Client: How does a binder grip a site where exposed leucine and proline, largely on loops, lie among aspartates, histidines and arginines? It has to cover greasy surface without stranding polar groups. The target is a DNA-binding protein, possibly one domain of it, and the binder is a 70-residue minibinder.

Target: MTASEDGIERRLAAVADGTADRDAVDRWAGELLRDDAREWDEVSVWALDLLHGIDLRPGPGEPYLHDAEQVRGWLAEYRHRRAQGGGETGQRGSGGGAGRSRRT

Starting binder: PAYFVKRVLKMYKEKTDSPIDKEFIEEVEEKIEGMTDKEAAKYFKEEAEKAGDGVLSKDFVDKIYRKFFP

Consultant: All the structures and effects I describe are computed, not measured, and real binding may differ. Each binder mutant is compared with the parent sequence, meaning the best design so far.

Client: Does the binder attach better after mutating Phe60 to Gln?

Consultant: No, it is predicted to attach far less well. Phe60, on binder helix 4, rests against the target's Leu56 and Pro58, whereas the mutant has no reliable placement. A polar amide probably covers that nonpolar patch poorly.

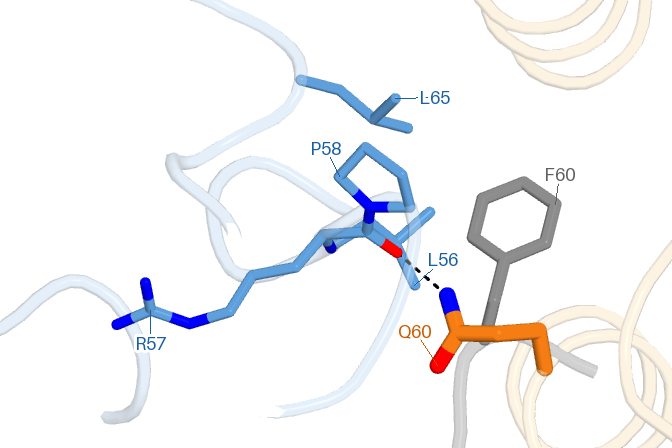
Phe60 to Gln, with the old side chain gray, the new one orange, and target Leu56, Arg57, Pro58 and Leu65 blue. Here and below, any dashes link polar atoms that lie close in one sampled model; the text follows the consensus of the predictions, so the two can differ.

Client: Tell me if Asp59 to Leu compromises binding.

Consultant: No, predicted binding is about the same. Asp59, also on helix 4, lies against target Pro60, which leucine only grazes. The extra hydrocarbon seems to find little to cover, and Asp59 stays.

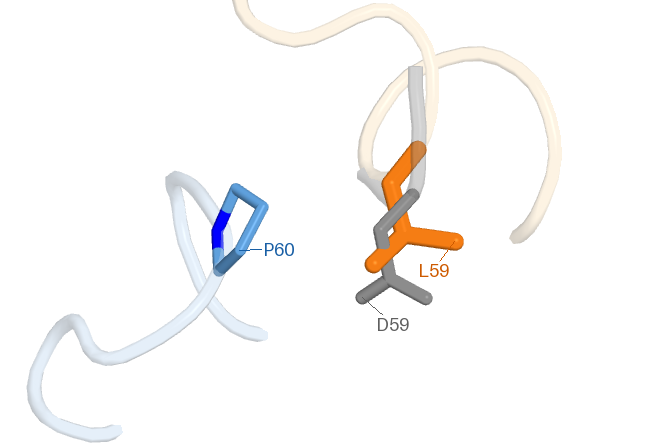
Asp59 to Leu, beside target Pro60.

Client: How is binding affected by Phe60 to Ile?

Consultant: Very negatively, in the prediction. The ring's contacts with target Leu56 and Pro58 give way to an uncertain binding arrangement. Isoleucine is hydrophobic too, but shorter and branched, so shape or reach probably matters.

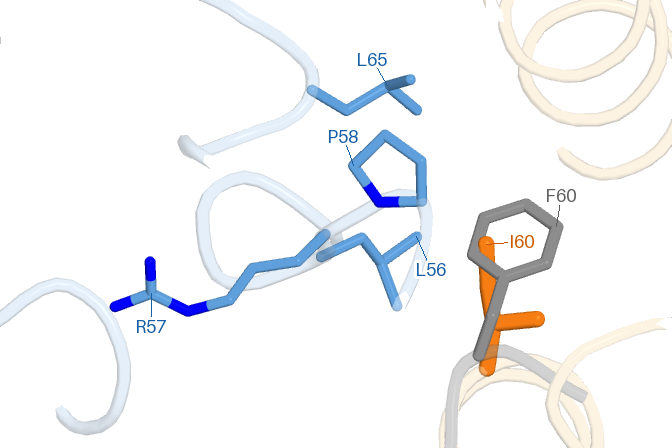
Phe60 to Ile, with target Leu56, Arg57, Pro58 and Leu65.

Client: Is the Phe60 to Arg mutant an improvement over the parent sequence?

Consultant: No, it is a large predicted step backward, with no convincing docked position. Arginine has length, but presumably brings a charge onto target Leu56 and Pro58, whose side chains cannot compensate for it.

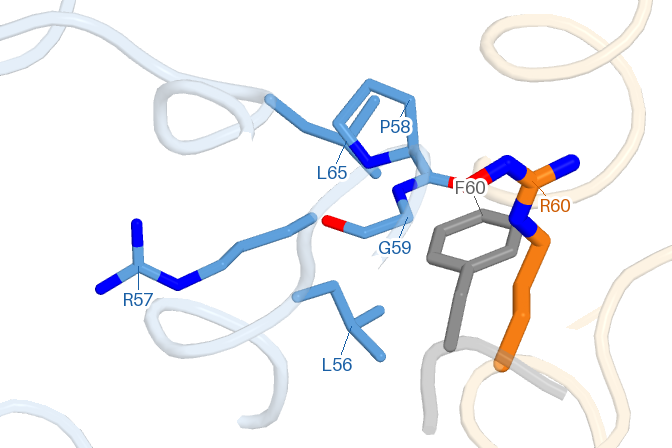
Phe60 to Arg, near target Leu56, Arg57, Pro58 and Gly59.

Client: If we introduce Phe60 to Tyr, should we expect improvement?

Consultant: No, expect a steep decline. The ring survives, yet the binder can no longer be placed with confidence. The added hydroxyl may be crowded or lack a partner beside the target's Pro58 loop. The parent sequence is still the starting one.

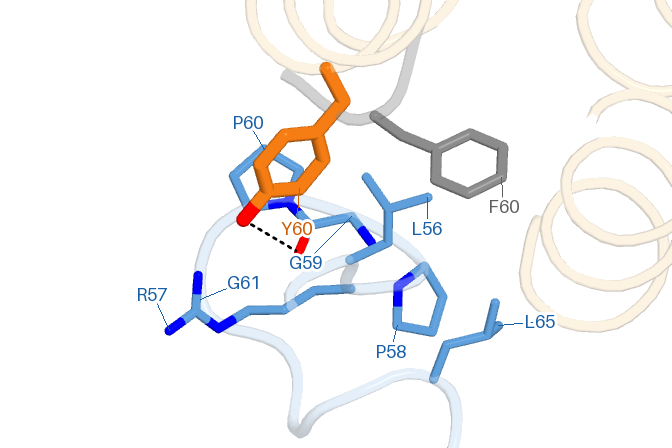
Phe60 to Tyr, alongside target Leu56 through Gly61 and Leu65.

Client: After Met11 to Gln, does the binder attach better?

Consultant: Yes, it is predicted to attach better. Met11, on binder helix 1, touches target Leu65, His66 and Gln70. Glutamine still lies against the first two, and hydrogen-bonds to the Leu65 backbone and to Gln70. An amide of similar length apparently suits this polar edge, and Gln11 enters the parent sequence.

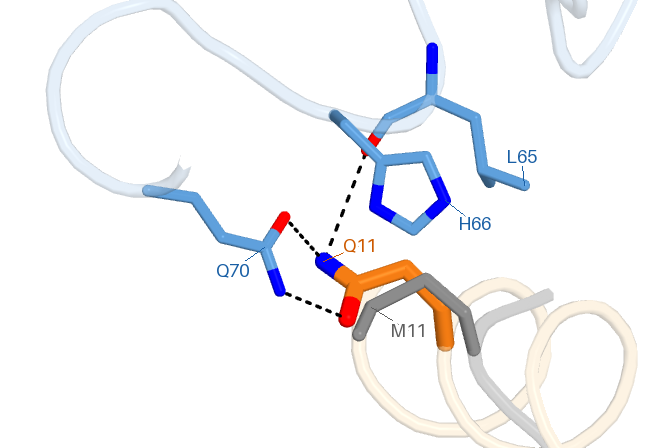
Met11 to Gln, with target Leu65, His66 and Gln70.

Client: Does Asp17 to Gly compromise binding?

Consultant: No, modelled binding is intact. Neither residue makes lasting target contact from this binder loop. A salt bridge appears between binder Lys15 and target Asp67, but brings no evident benefit, so Asp17 stays.

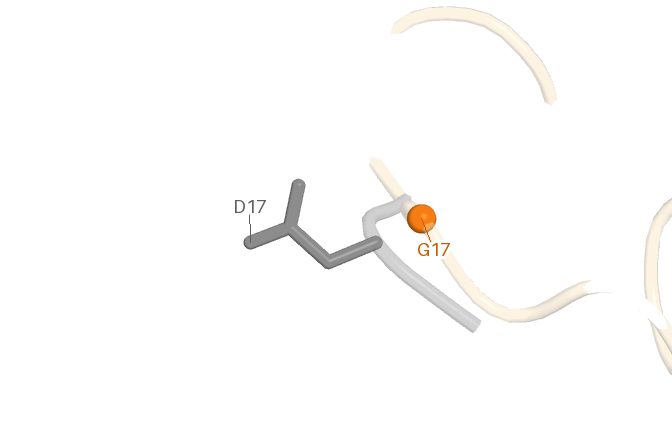
Asp17 to Gly, with no target residue close enough to draw.

Client: What does Ile64 to Gln do to binding?

Consultant: It sharply weakens predicted binding. Ile64, on helix 4, presses on target Leu56, which glutamine hardly reaches. Binder Phe60 also loses contact with target Pro58, although binder Tyr12 gains a hydrogen bond to that proline's backbone. The bond seemingly cannot replace the lost nonpolar packing.

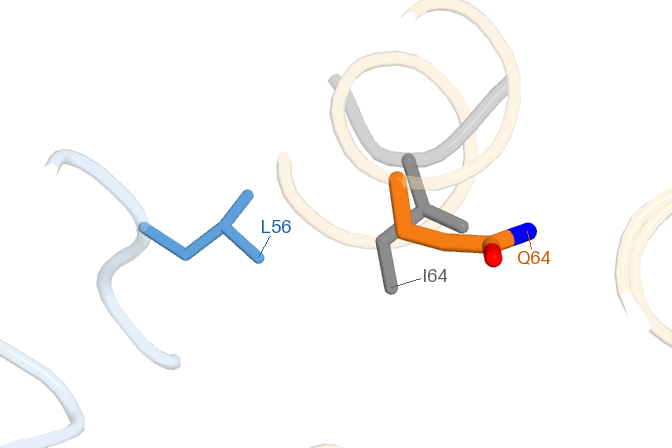
Ile64 to Gln, beside target Leu56.

Client: Does Tyr12 to Ile improve on the parent sequence?

Consultant: No, it is a major predicted setback. Tyr12 leans on target Pro58 from helix 1, and the mutant has no dependable bound arrangement. Aromatic faces pair well with proline rings, a fit that isoleucine probably cannot reproduce.

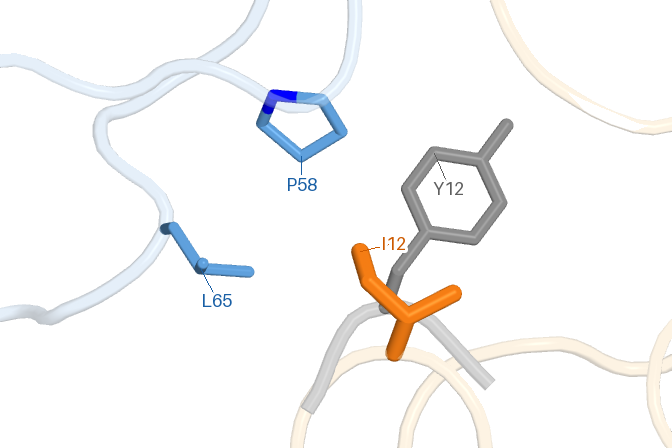
Tyr12 to Ile, with target Pro58 and Leu65.

Client: Should we expect a better binder from Tyr3 to Glu?

Consultant: No, expect a decline. Tyr3, early in helix 1, only brushes target Arg100, and glutamate makes no steady contact. Binder Phe60 even gains packing against target Leu56, so the contacts don't explain this result.

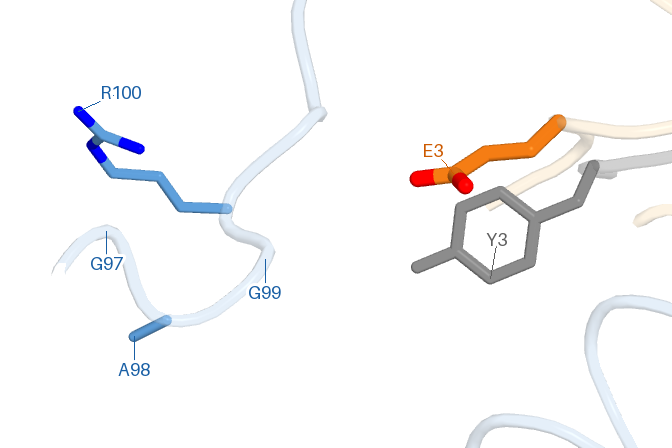
Tyr3 to Glu, near target Gly97 through Arg100.

Client: Does Phe4 to His make the binder attach better?

Consultant: No, predicted attachment is far poorer. Phe4, on helix 1, covers target His52, Gly53 and Leu56. Histidine instead meets target Leu33, Asp49 and His52, and binder Gln11 loses its bond to the target's Leu65 backbone. The more polar ring may unsettle how the helix sits.

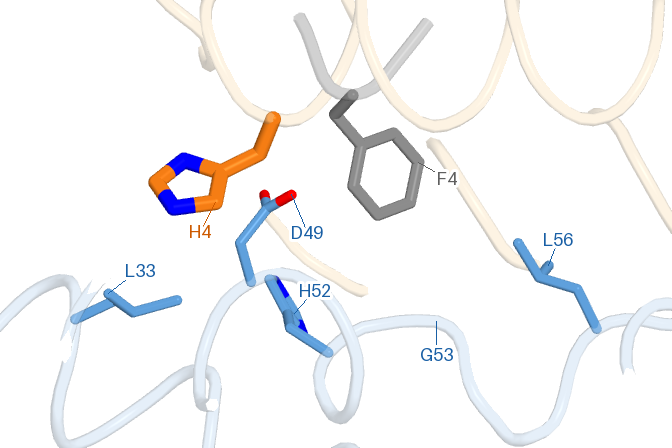
Phe4 to His, among target Leu33, Asp49, His52, Gly53 and Leu56.

Client: Tell me if Phe4 to Val compromises binding.

Consultant: It doesn't; it greatly strengthens predicted binding. Valine keeps contact with target His52 and trades Gly53 and Leu56 for Asp49. Binder Tyr3 now meets Asp49 too, while binder Arg7 gains a hydrogen bond to the target's Leu50 backbone and packing against His66. Binder Lys15 leaves target Leu65. A small nonpolar side chain may let helix 1 settle more favorably than either ring does. Val4 joins Gln11 in the parent sequence.

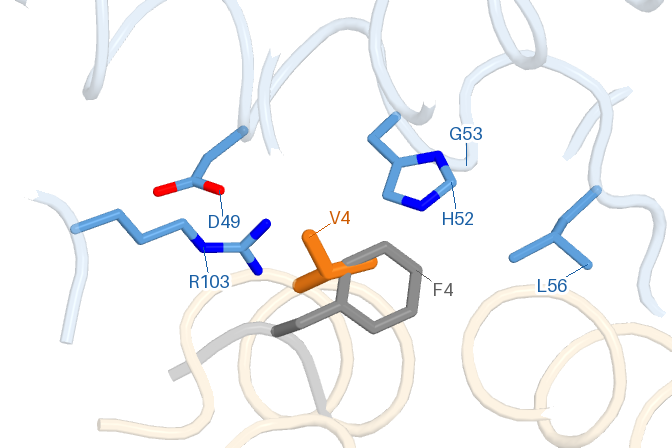
Phe4 to Val, with target Asp49, His52, Gly53 and Leu56.

Client: How is binding affected by Val8 to Tyr?

Consultant: The predicted effect is strongly negative. Val8, on helix 1, sits against target Leu56 and Leu65. Tyrosine keeps both, reaches target His66 and hydrogen-bonds to the His52 backbone. However, binder Tyr3 and Val4 lose their contacts with target Asp49 and His52 respectively, and binder Arg7 loses its bond to target Leu50. The bulk probably levers the start of the helix away.

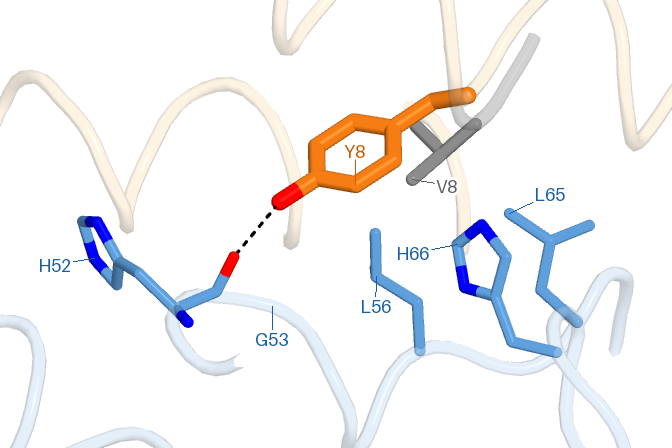
Val8 to Tyr, among target His52, Leu56, Leu65 and His66.

Client: Is the Phe60 to Met mutant an improvement over the parent sequence?

Consultant: No, it is predicted to fall far behind. Where phenylalanine lies firmly on target Leu56 and Pro58, methionine just skims Arg57 and Pro58. A flexible hydrophobic chain seems a poor substitute for a broad, rigid face.

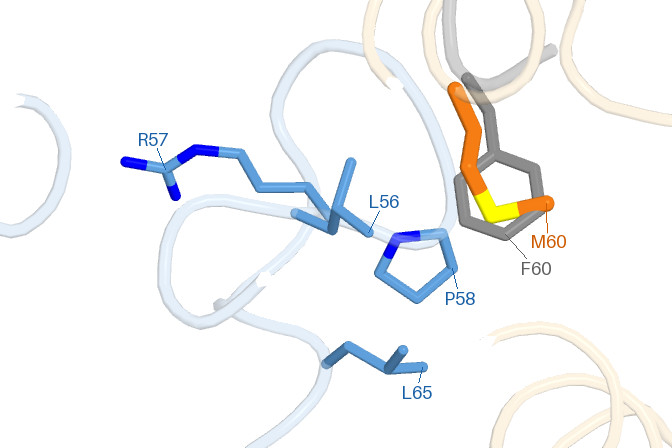
Phe60 to Met, with target Leu56, Arg57, Pro58 and Leu65.

Client: If we introduce Lys67 to Val, should the binder improve?

Consultant: No, expect a severe decline. From helix 4, Lys67 forms salt bridges with target Asp26 and Asp55, lies along His52, Gly53 and Leu56, and hydrogen-bonds through its backbone to target Arg34. With valine, no trustworthy complex emerges, plausibly because both charge and reach are gone.

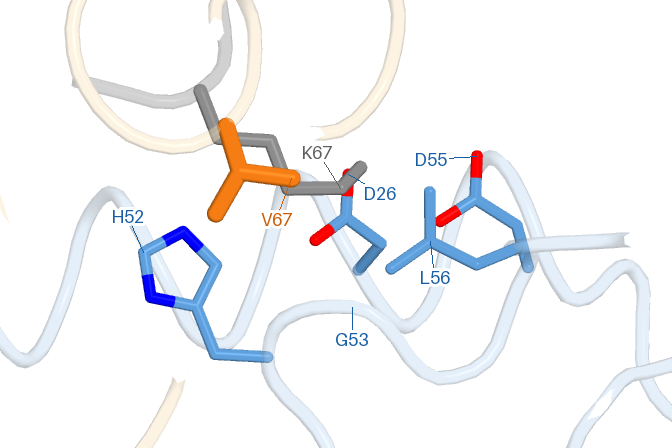
Lys67 to Val, near target Asp26, His52, Gly53, Asp55 and Leu56.

Client: Does the binder attach better after Phe60 to Ala?

Consultant: No, it is predicted to attach much less well. The ring's packing dwindles to faint contact with target Leu56, Arg57 and Pro58, and binder Asp59 loses target Pro60. A methyl group is probably too small to support that loop.

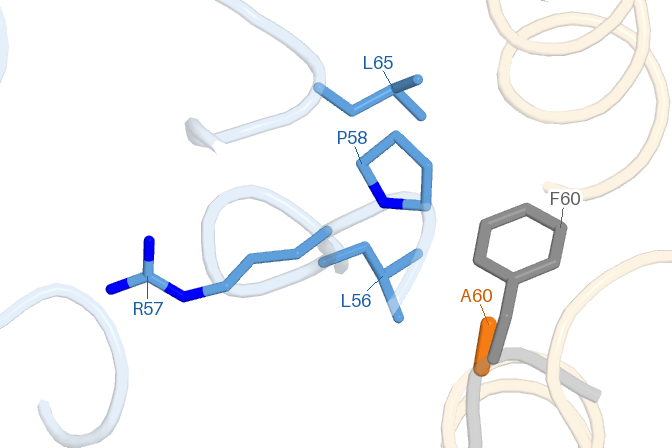
Phe60 to Ala, with target Leu56, Arg57, Pro58 and Leu65.

Client: Which design comes out best overall?

Consultant: The one carrying Met11 to Gln and Phe4 to Val. It is predicted to bind far better than the start, with a confidently modelled interface.

Final binder: PAYVVKRVLKQYKEKTDSPIDKEFIEEVEEKIEGMTDKEAAKYFKEEAEKAGDGVLSKDFVDKIYRKFFP

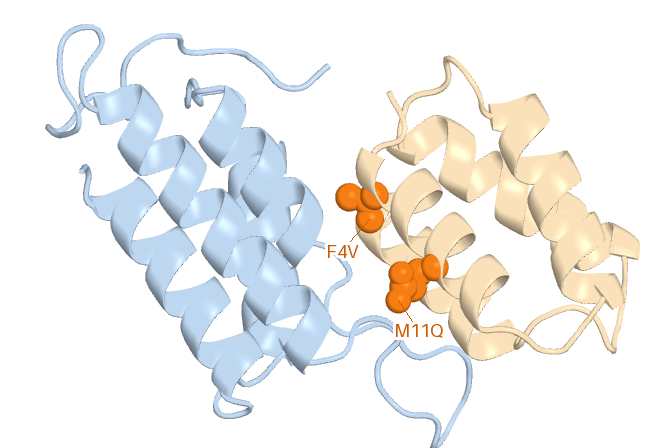
The final complex, with the target pale blue, the binder pale orange, and the mutated Val4 and Gln11 side chains as orange spheres.

Client: So what does this target want from a binder?

Consultant: The predictions favor closely fitted nonpolar cover over target Leu56, Pro58 and Leu65, supplied by helices 1 and 4. On the binder, that means a compact Val8, an aromatic Tyr12, a hydrophobic Ile64 and phenylalanine at 60, where every replacement tried, even tyrosine, fares far worse.

Around that patch, they favor a small nonpolar residue at binder position 4, a hydrogen-bonding glutamine at 11, and a long, positive lysine at 67 for target Asp26 and Asp55. Binder Arg7 bonds to the target backbone at Asp49, Leu50 and His52, and binder Lys63 pairs with target Asp55, though no mutation tests either. Binder positions 17 and 59 each tolerate the one change tried.

The predictions argue against glutamate at binder position 3, rings at 4, bulk at 8, polar side chains at 60 or 64, and giving up the ring at 12 or the lysine at 67. They also caution against gaining a hydrogen bond at the cost of neighboring packing.